Designing a minibinder against a cyclic nucleotide-binding domain-containing protein

The target sequence comes from a Chryseobacterium cyclic nucleotide-binding domain-containing protein: METLIKSILQHVPLSPEEIAACKSFWTEKILEKGDFLLRNGEVCRYDSYIISGVVKAFCINEENGNEEILFLAIDHWWATDIASFSKQKPSIYNIQAVEKTKLLQISHQSFQKMLREKLIWFNRIYFFS

The starting minibinder is: MNEFFKKVIKDVLKNFDELKKGLGMTDKEGEEFLKEFESMSDPTKAHRGVLIYLAYEEAKKAQ

Predicted structure:
Amino acid sequence: METLIKSILQHVPLSPEEIAACKSFWTEKILEKGDFLLRNGEVCRYDSYIISGVVKAFCINEENGNEEILFLAIDHWWATDIASFSKQKPSIYNIQAVEKTKLLQISHQSFQKMLREKLIWFNRIYFFS
Amino acid sequence: MNEFFKKVIKDVLKNFDELKKGLGMTDKEGEEFLKEFESMSDPTKAHRGVLIYLAYEEAKKAQ
Repeated sequence: METLIKSILQHVPLSPEEIAACKSFWTEKILEKGDFLLRNGEVCRYDSYIISGVVKAFCINEENGNEEILFLAIDHWWATDIASFSKQKPSIYNIQAVEKTKLLQISHQSFQKMLREKLIWFNRIYFFS
Repeated sequence: MNEFFKKVIKDVLKNFDELKKGLGMTDKEGEEFLKEFESMSDPTKAHRGVLIYLAYEEAKKAQ
């Protein structure tokens, strides 16, 4: 939370009320090693920021059943199937914690509410995060 | 996957003047956005590009 908010405040001055509103849209989530954040076929309902930890994003190769790693994400990276999140359609890949991972998440519903209520400087929050 | 990311990145750059105007950015804010955007890794660019288009679509509804 603090790292994300501090990055935003460097570019956009926010009042104490605006800071509190910004923080209210995000929730912490903890994944233990091996926990799935997202499974193939699920809709990605959260935009997830890594505070600490490591996740892998991968597909299962239907020809041999092997994991094909698309990317690894670490501290200060986003762990989101952003296409699935944006369209609210089933994900084509998995996201799984490789170690204990702490996330900040905003649900798609909260994201849309934030856009409707905070149009102009919401863009600045996301531009500079 | 890679094609989706490449398309989003390309579309942000191609359509940036429209995005800037629709989001109410000043020319200075637009210059800073592009400078930061170009410095990002491709996955970060794609993620940011999707969020920018979502915000743009919402901003158009407010007009």

All structures here are computed, and the effect of each change is inferred from those predictions rather than measured.

Trial 1. Problem: With the starting design as the template, what happens when binder Arg48 goes to Tyr, Val50 to Ile and Leu54 to Arg, all in helix 3? Solution: Computed binding goes down, and the template stays. Neither design can be placed reliably on the target, so there are no contacts to explain why.

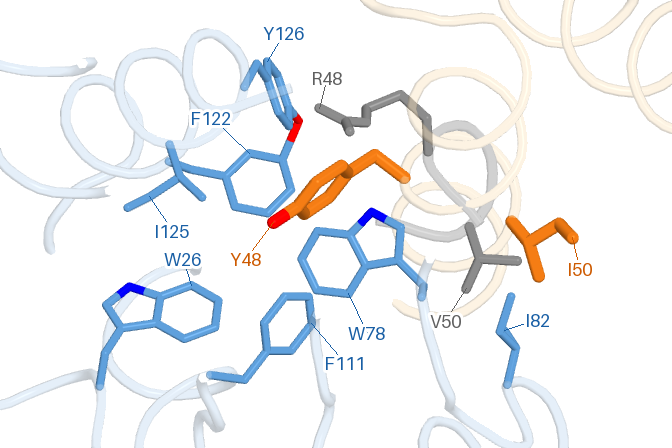
Arg48 to Tyr and Val50 to Ile, with old side chains gray, new ones orange and target residues, including Trp78, Ile82 and Tyr126, blue. Here and below, any dashes link polar atoms that lie close in one sampled model; the description keeps to bonds found in a majority of the models.

Trial 2. Problem: What about binder Asp17 to Glu in helix 1, Ser41 to Pro in a loop and Ile52 to Leu in helix 3? Solution: The modelled interface improves, and this becomes the template. The binder now has a defined position, with Pro41 against target Trp77 and Leu52 against target Phe127, while Glu17 finds no consistent partner. Nonpolar side chains suit these aromatic rings, but no single change can be credited.

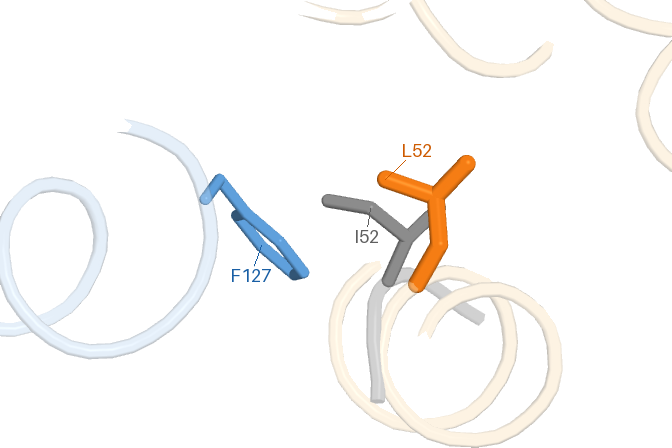
Ile52 to Leu, with target Phe127.

Trial 3. Problem: How does binder Thr44 to Gln, in helix 3, fare? Solution: It is predicted to boost binding greatly, and is carried forward. Threonine only grazes target Trp77, whereas glutamine rests against it and hydrogen-bonds to the backbone of target Trp78, probably thanks to its longer reach. Elsewhere, binder Met25 and Leu51 gain contact with target Phe128 and Phe127 respectively, while binder Arg48 and Leu54 leave target Tyr126 and Ser86.

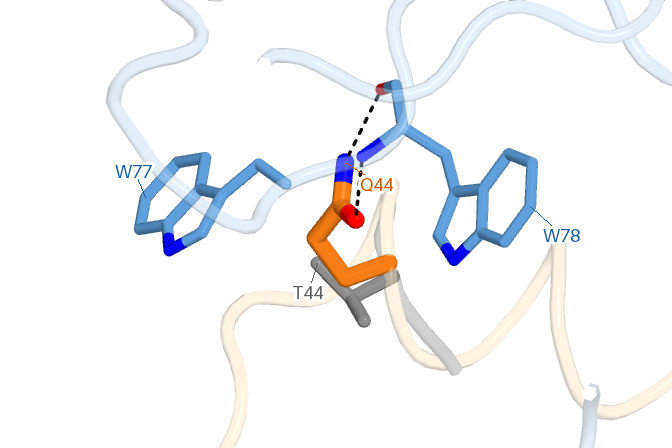
Thr44 to Gln, with target Trp77 and Trp78.

Trial 4. Problem: What follows from binder His47 to Tyr, in helix 3? Solution: The modelled interaction gets much weaker, so histidine stays. Both residues hydrogen-bond to target Asp47 and touch target Trp78 and Ile82, but tyrosine loses target Tyr126. Binder Gln44 also loses its hydrogen bond, and binder Phe5 and Leu51 part from target Phe71 and Phe122. The larger ring may disturb how the binder sits.

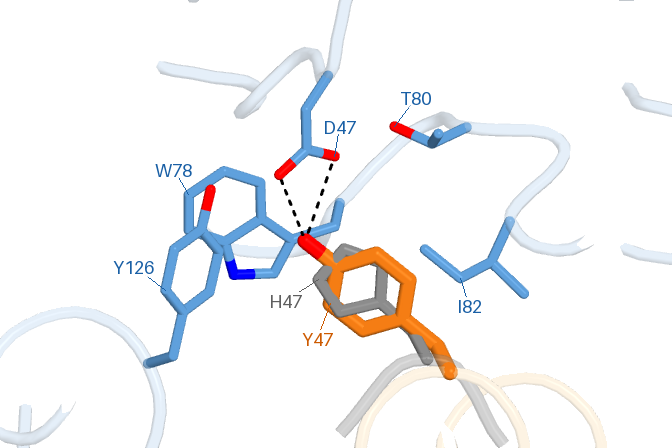
His47 to Tyr, with target Asp47, Trp78, Ile82 and Tyr126.

Trial 5. Problem: What if binder Glu29 to Gly in helix 2 accompanies Pro43 to Leu and Ala59 to Val in helix 3? Solution: Computed binding goes down sharply, and the template stands. In the template, Glu29 forms a salt bridge with target Arg124, Pro43 meets target Phe71 and Ala59 skims target Leu119. The variant has no dependable placement. Glycine may loosen helix 2, though the three effects cannot be separated.

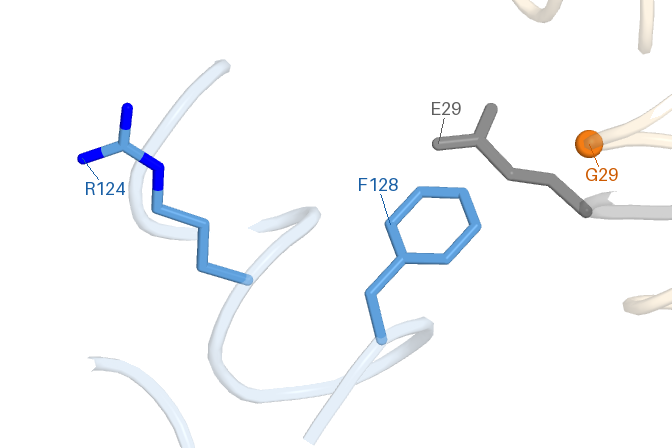
Glu29 to Gly, with target Arg124 and Phe128.

Trial 6. Problem: What does binder Leu52 to Asn do in helix 3? Solution: It is predicted to destabilize the complex, and is dropped. Asparagine still touches target Phe127, but a polar amide is probably a poorer partner for that ring. Among other shifts, binder Leu23 and Met25 reach Phe127, while binder Leu51 loses both it and target Phe122.

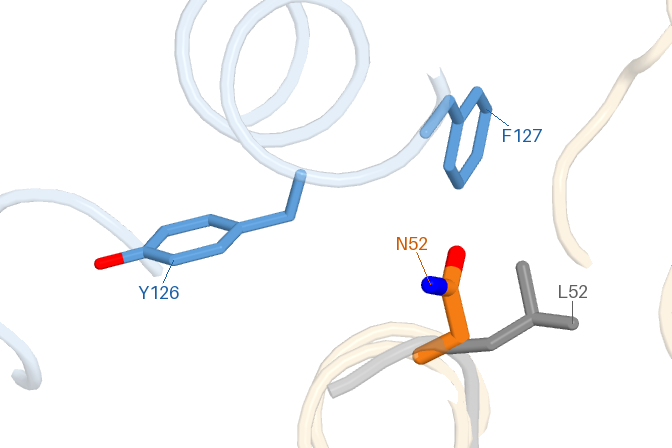
Leu52 to Asn, with target Tyr126 and Phe127.

Trial 7. Problem: And binder Phe5 to Trp, in helix 1? Solution: Computed binding is essentially unchanged, and the template keeps phenylalanine. Either aromatic side chain lies against target Phe71, and the larger one finds no new partner.

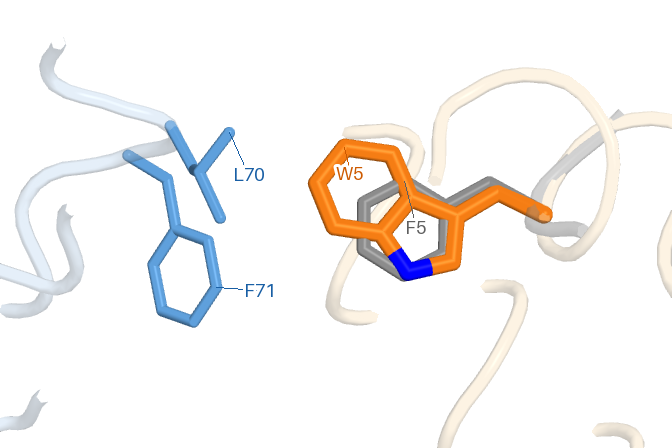
Phe5 to Trp, with target Leu70 and Phe71.

Trial 8. Problem: What comes of binder Phe33 to Pro in helix 2, with Leu51 to Phe and Leu52 to Ile in helix 3? Solution: The modelled interface deteriorates severely, and none is kept. Binder positions 33 and 52 still touch target Phe127. Binder Phe51, however, gives up target Ile82, Phe122 and Phe127 and meets target Asp47. Its ring may fit this hydrophobic patch badly, and proline may distort helix 2, but neither change is tested alone.

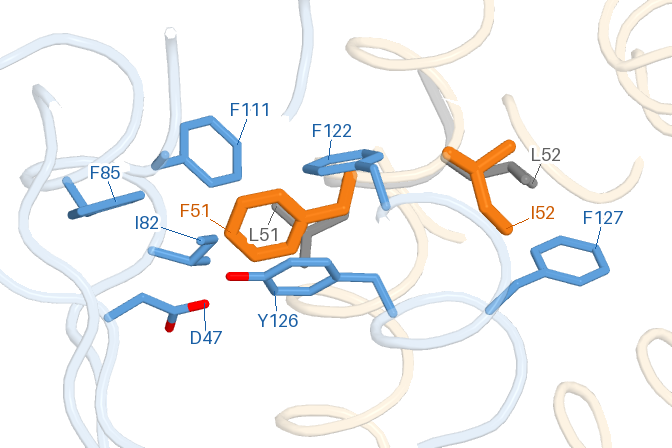
Leu51 to Phe and Leu52 to Ile, with target Asp47, Ile82, Phe122 and Phe127.

Trial 9. Problem: What is the effect of binder Glu29 to Gln, in helix 2? Solution: The modelled interaction is about as strong as before, so the template stays. Glutamine keeps the contact with target Phe128 but, being neutral, loses the salt bridge to target Arg124. That charge pair apparently adds little.

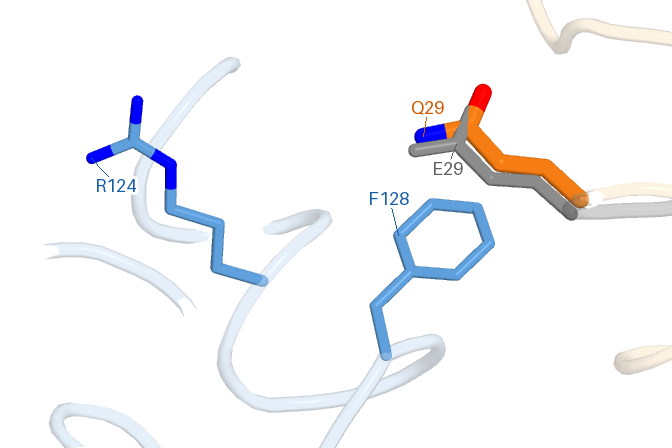
Glu29 to Gln, with target Arg124 and Phe128.

Trial 10. Problem: How do binder Ala46 to Phe, Val50 to Ile and Ala55 to Phe fare together in helix 3? Solution: They are predicted to diminish binding greatly, and are discarded. Binder Phe46 and Ile50 lean on target Ile82, and binder Phe55 extends beyond target Phe122 and Phe127 to Phe111, Leu115, Asn123 and Tyr126. Yet binder Phe4, Met25 and Leu51 lose target Ala83, Phe128 and Phe122 respectively. The combined bulk may displace contacts that already fit well.

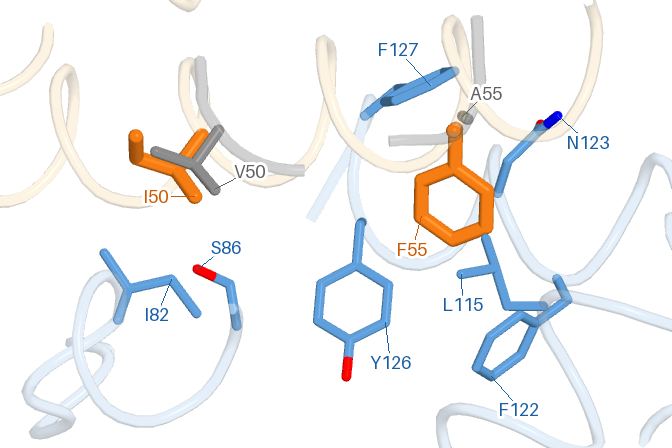
Ala55 to Phe and Val50 to Ile, with target Ile82, Leu115, Phe122 and Phe127.

Trial 11. Problem: What about binder Leu54 to Trp, in helix 3? Solution: Computed binding goes down, and leucine remains. Tryptophan keeps target Phe111 and adds target Phe85, Ser86 and Leu115, but binder Leu51 loses target Phe122. The big ring perhaps gains its contacts at its neighbor's expense.

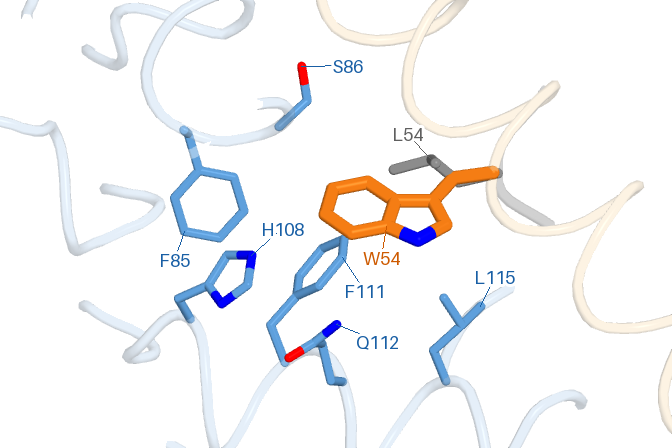
Leu54 to Trp, with target Phe85, Ser86, Phe111 and Leu115.

Trial 12. Problem: What happens with binder Phe33 to Val in helix 2, plus Pro43 to Leu and Glu58 to Tyr in helix 3? Solution: The modelled interaction gets weaker, leaving the template in place. Binder position 33 trades target Phe127 for Phe128, while positions 43 and 58 keep their partners. Binder Phe5 shifts from target Phe71 to Ile82 and Ala83. The lost aromatic pairings may matter, but the cause is not isolated.

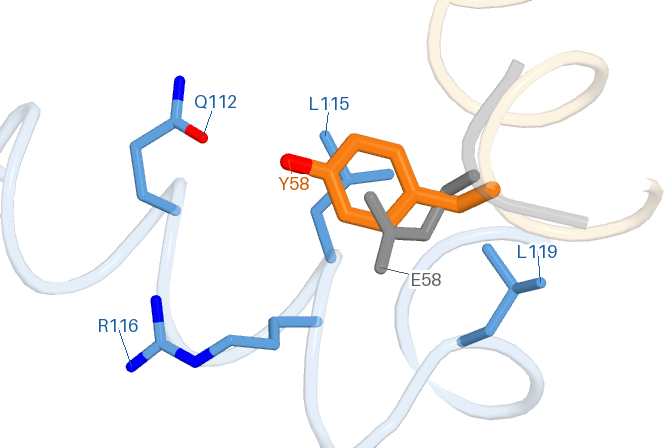
Glu58 to Tyr, with target Leu115 and Arg116.

Trial 13. Problem: What results from binder Pro43 to Phe, Ala55 to Thr and Glu58 to Met, all in helix 3? Solution: The set is predicted to destabilize the complex, and is not kept. Binder Phe43 adds target Ala73 and Trp77, Thr55 swaps target Phe122 for Leu119, and Met58 retains target Leu115 and Arg116. Binder Glu29 loses its salt bridge, and binder Leu51 also leaves Phe122. Uncovering that ring could contribute.

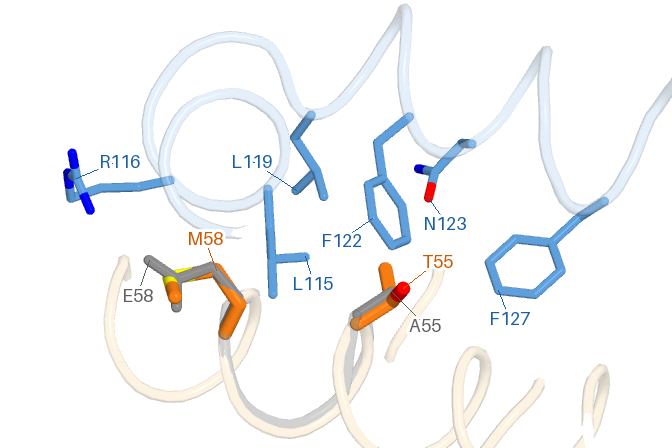
Ala55 to Thr and Glu58 to Met, with target Leu115, Arg116, Leu119 and Phe122.

Trial 14. Problem: How does binder His47 to Ile, in helix 3, turn out? Solution: Computed binding goes down steeply, and histidine is retained. Isoleucine still meets target Trp78 and Ile82, but loses target Tyr126 and the hydrogen bond to target Asp47. Since tyrosine keeps that bond and also fares badly, histidine's shape probably matters along with its polarity.

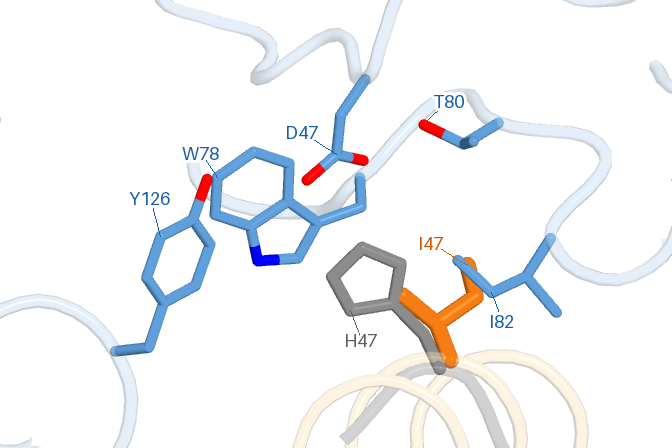
His47 to Ile, with target Asp47, Trp78, Ile82 and Tyr126.

Trial 15. Problem: What does binder Glu29 to Asn do in helix 2? Solution: The modelled interface deteriorates, so glutamate stays. Like glutamine, asparagine keeps target Phe128 and loses the salt bridge to target Arg124, so the contacts do not explain their different outcomes. Its shorter side chain may fit less well.

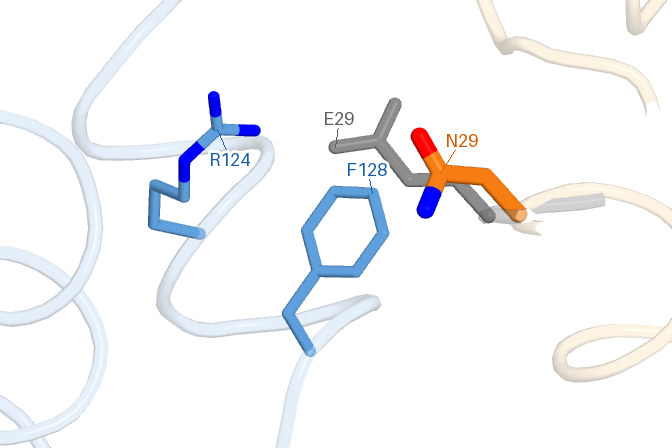
Glu29 to Asn, with target Arg124 and Phe128.

Trial 16. Problem: What follows from binder Gln44 to Thr, Glu58 to Gln and Ala59 to Ile, in helix 3? Solution: The modelled interaction gets far weaker, and the template holds. Binder Gln58 keeps target Leu115 and Arg116, and Ile59 settles against target Leu119, but Thr44 hardly reaches target Trp77 and loses the hydrogen bond to target Trp78. That reversal is the likely main cause, since trial 3 isolates this position.

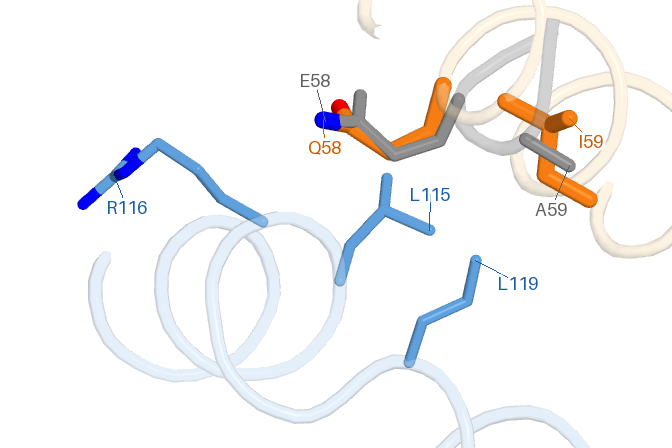
Glu58 to Gln and Ala59 to Ile, with target Leu115, Arg116 and Leu119.

The best design is the template from trial 3, carrying Asp17 to Glu, Ser41 to Pro, Thr44 to Gln and Ile52 to Leu. Its interface is confidently modelled, and its computed binding is far above that of the start.

Final sequence: MNEFFKKVIKDVLKNFEELKKGLGMTDKEGEEFLKEFESMPDPQKAHRGVLLYLAYEEAKKAQ

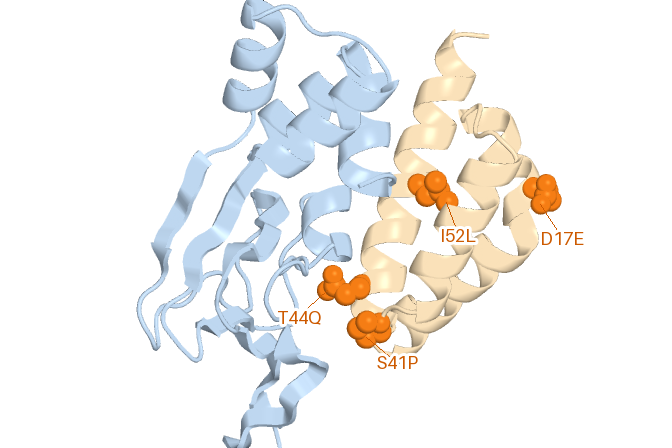
The whole final complex, with the target pale blue, the binder pale orange and side chains that differ from the start as orange spheres.

What does this target want from a binder? The predictions favor a mostly nonpolar face on helix 3 with well-placed polar anchors: binder Gln44, reaching the backbone of target Trp78, and binder His47, meeting target Asp47 and Tyr126. Binder Val50, Leu51, Leu52, Leu54 and the small Ala55 cover the hydrophobic patch around target Ile82, Phe111, Phe122 and Phe127. Nearby, binder Pro41, Pro43 and Phe33 meet target aromatic rings, though none is tested alone. Binder position 5 accepts Phe or Trp, and position 29 Glu or Gln. The predictions argue against replacing His47, shortening positions 29 or 44, making position 52 polar, or crowding helix 3 with large aromatic side chains, even when these add contacts.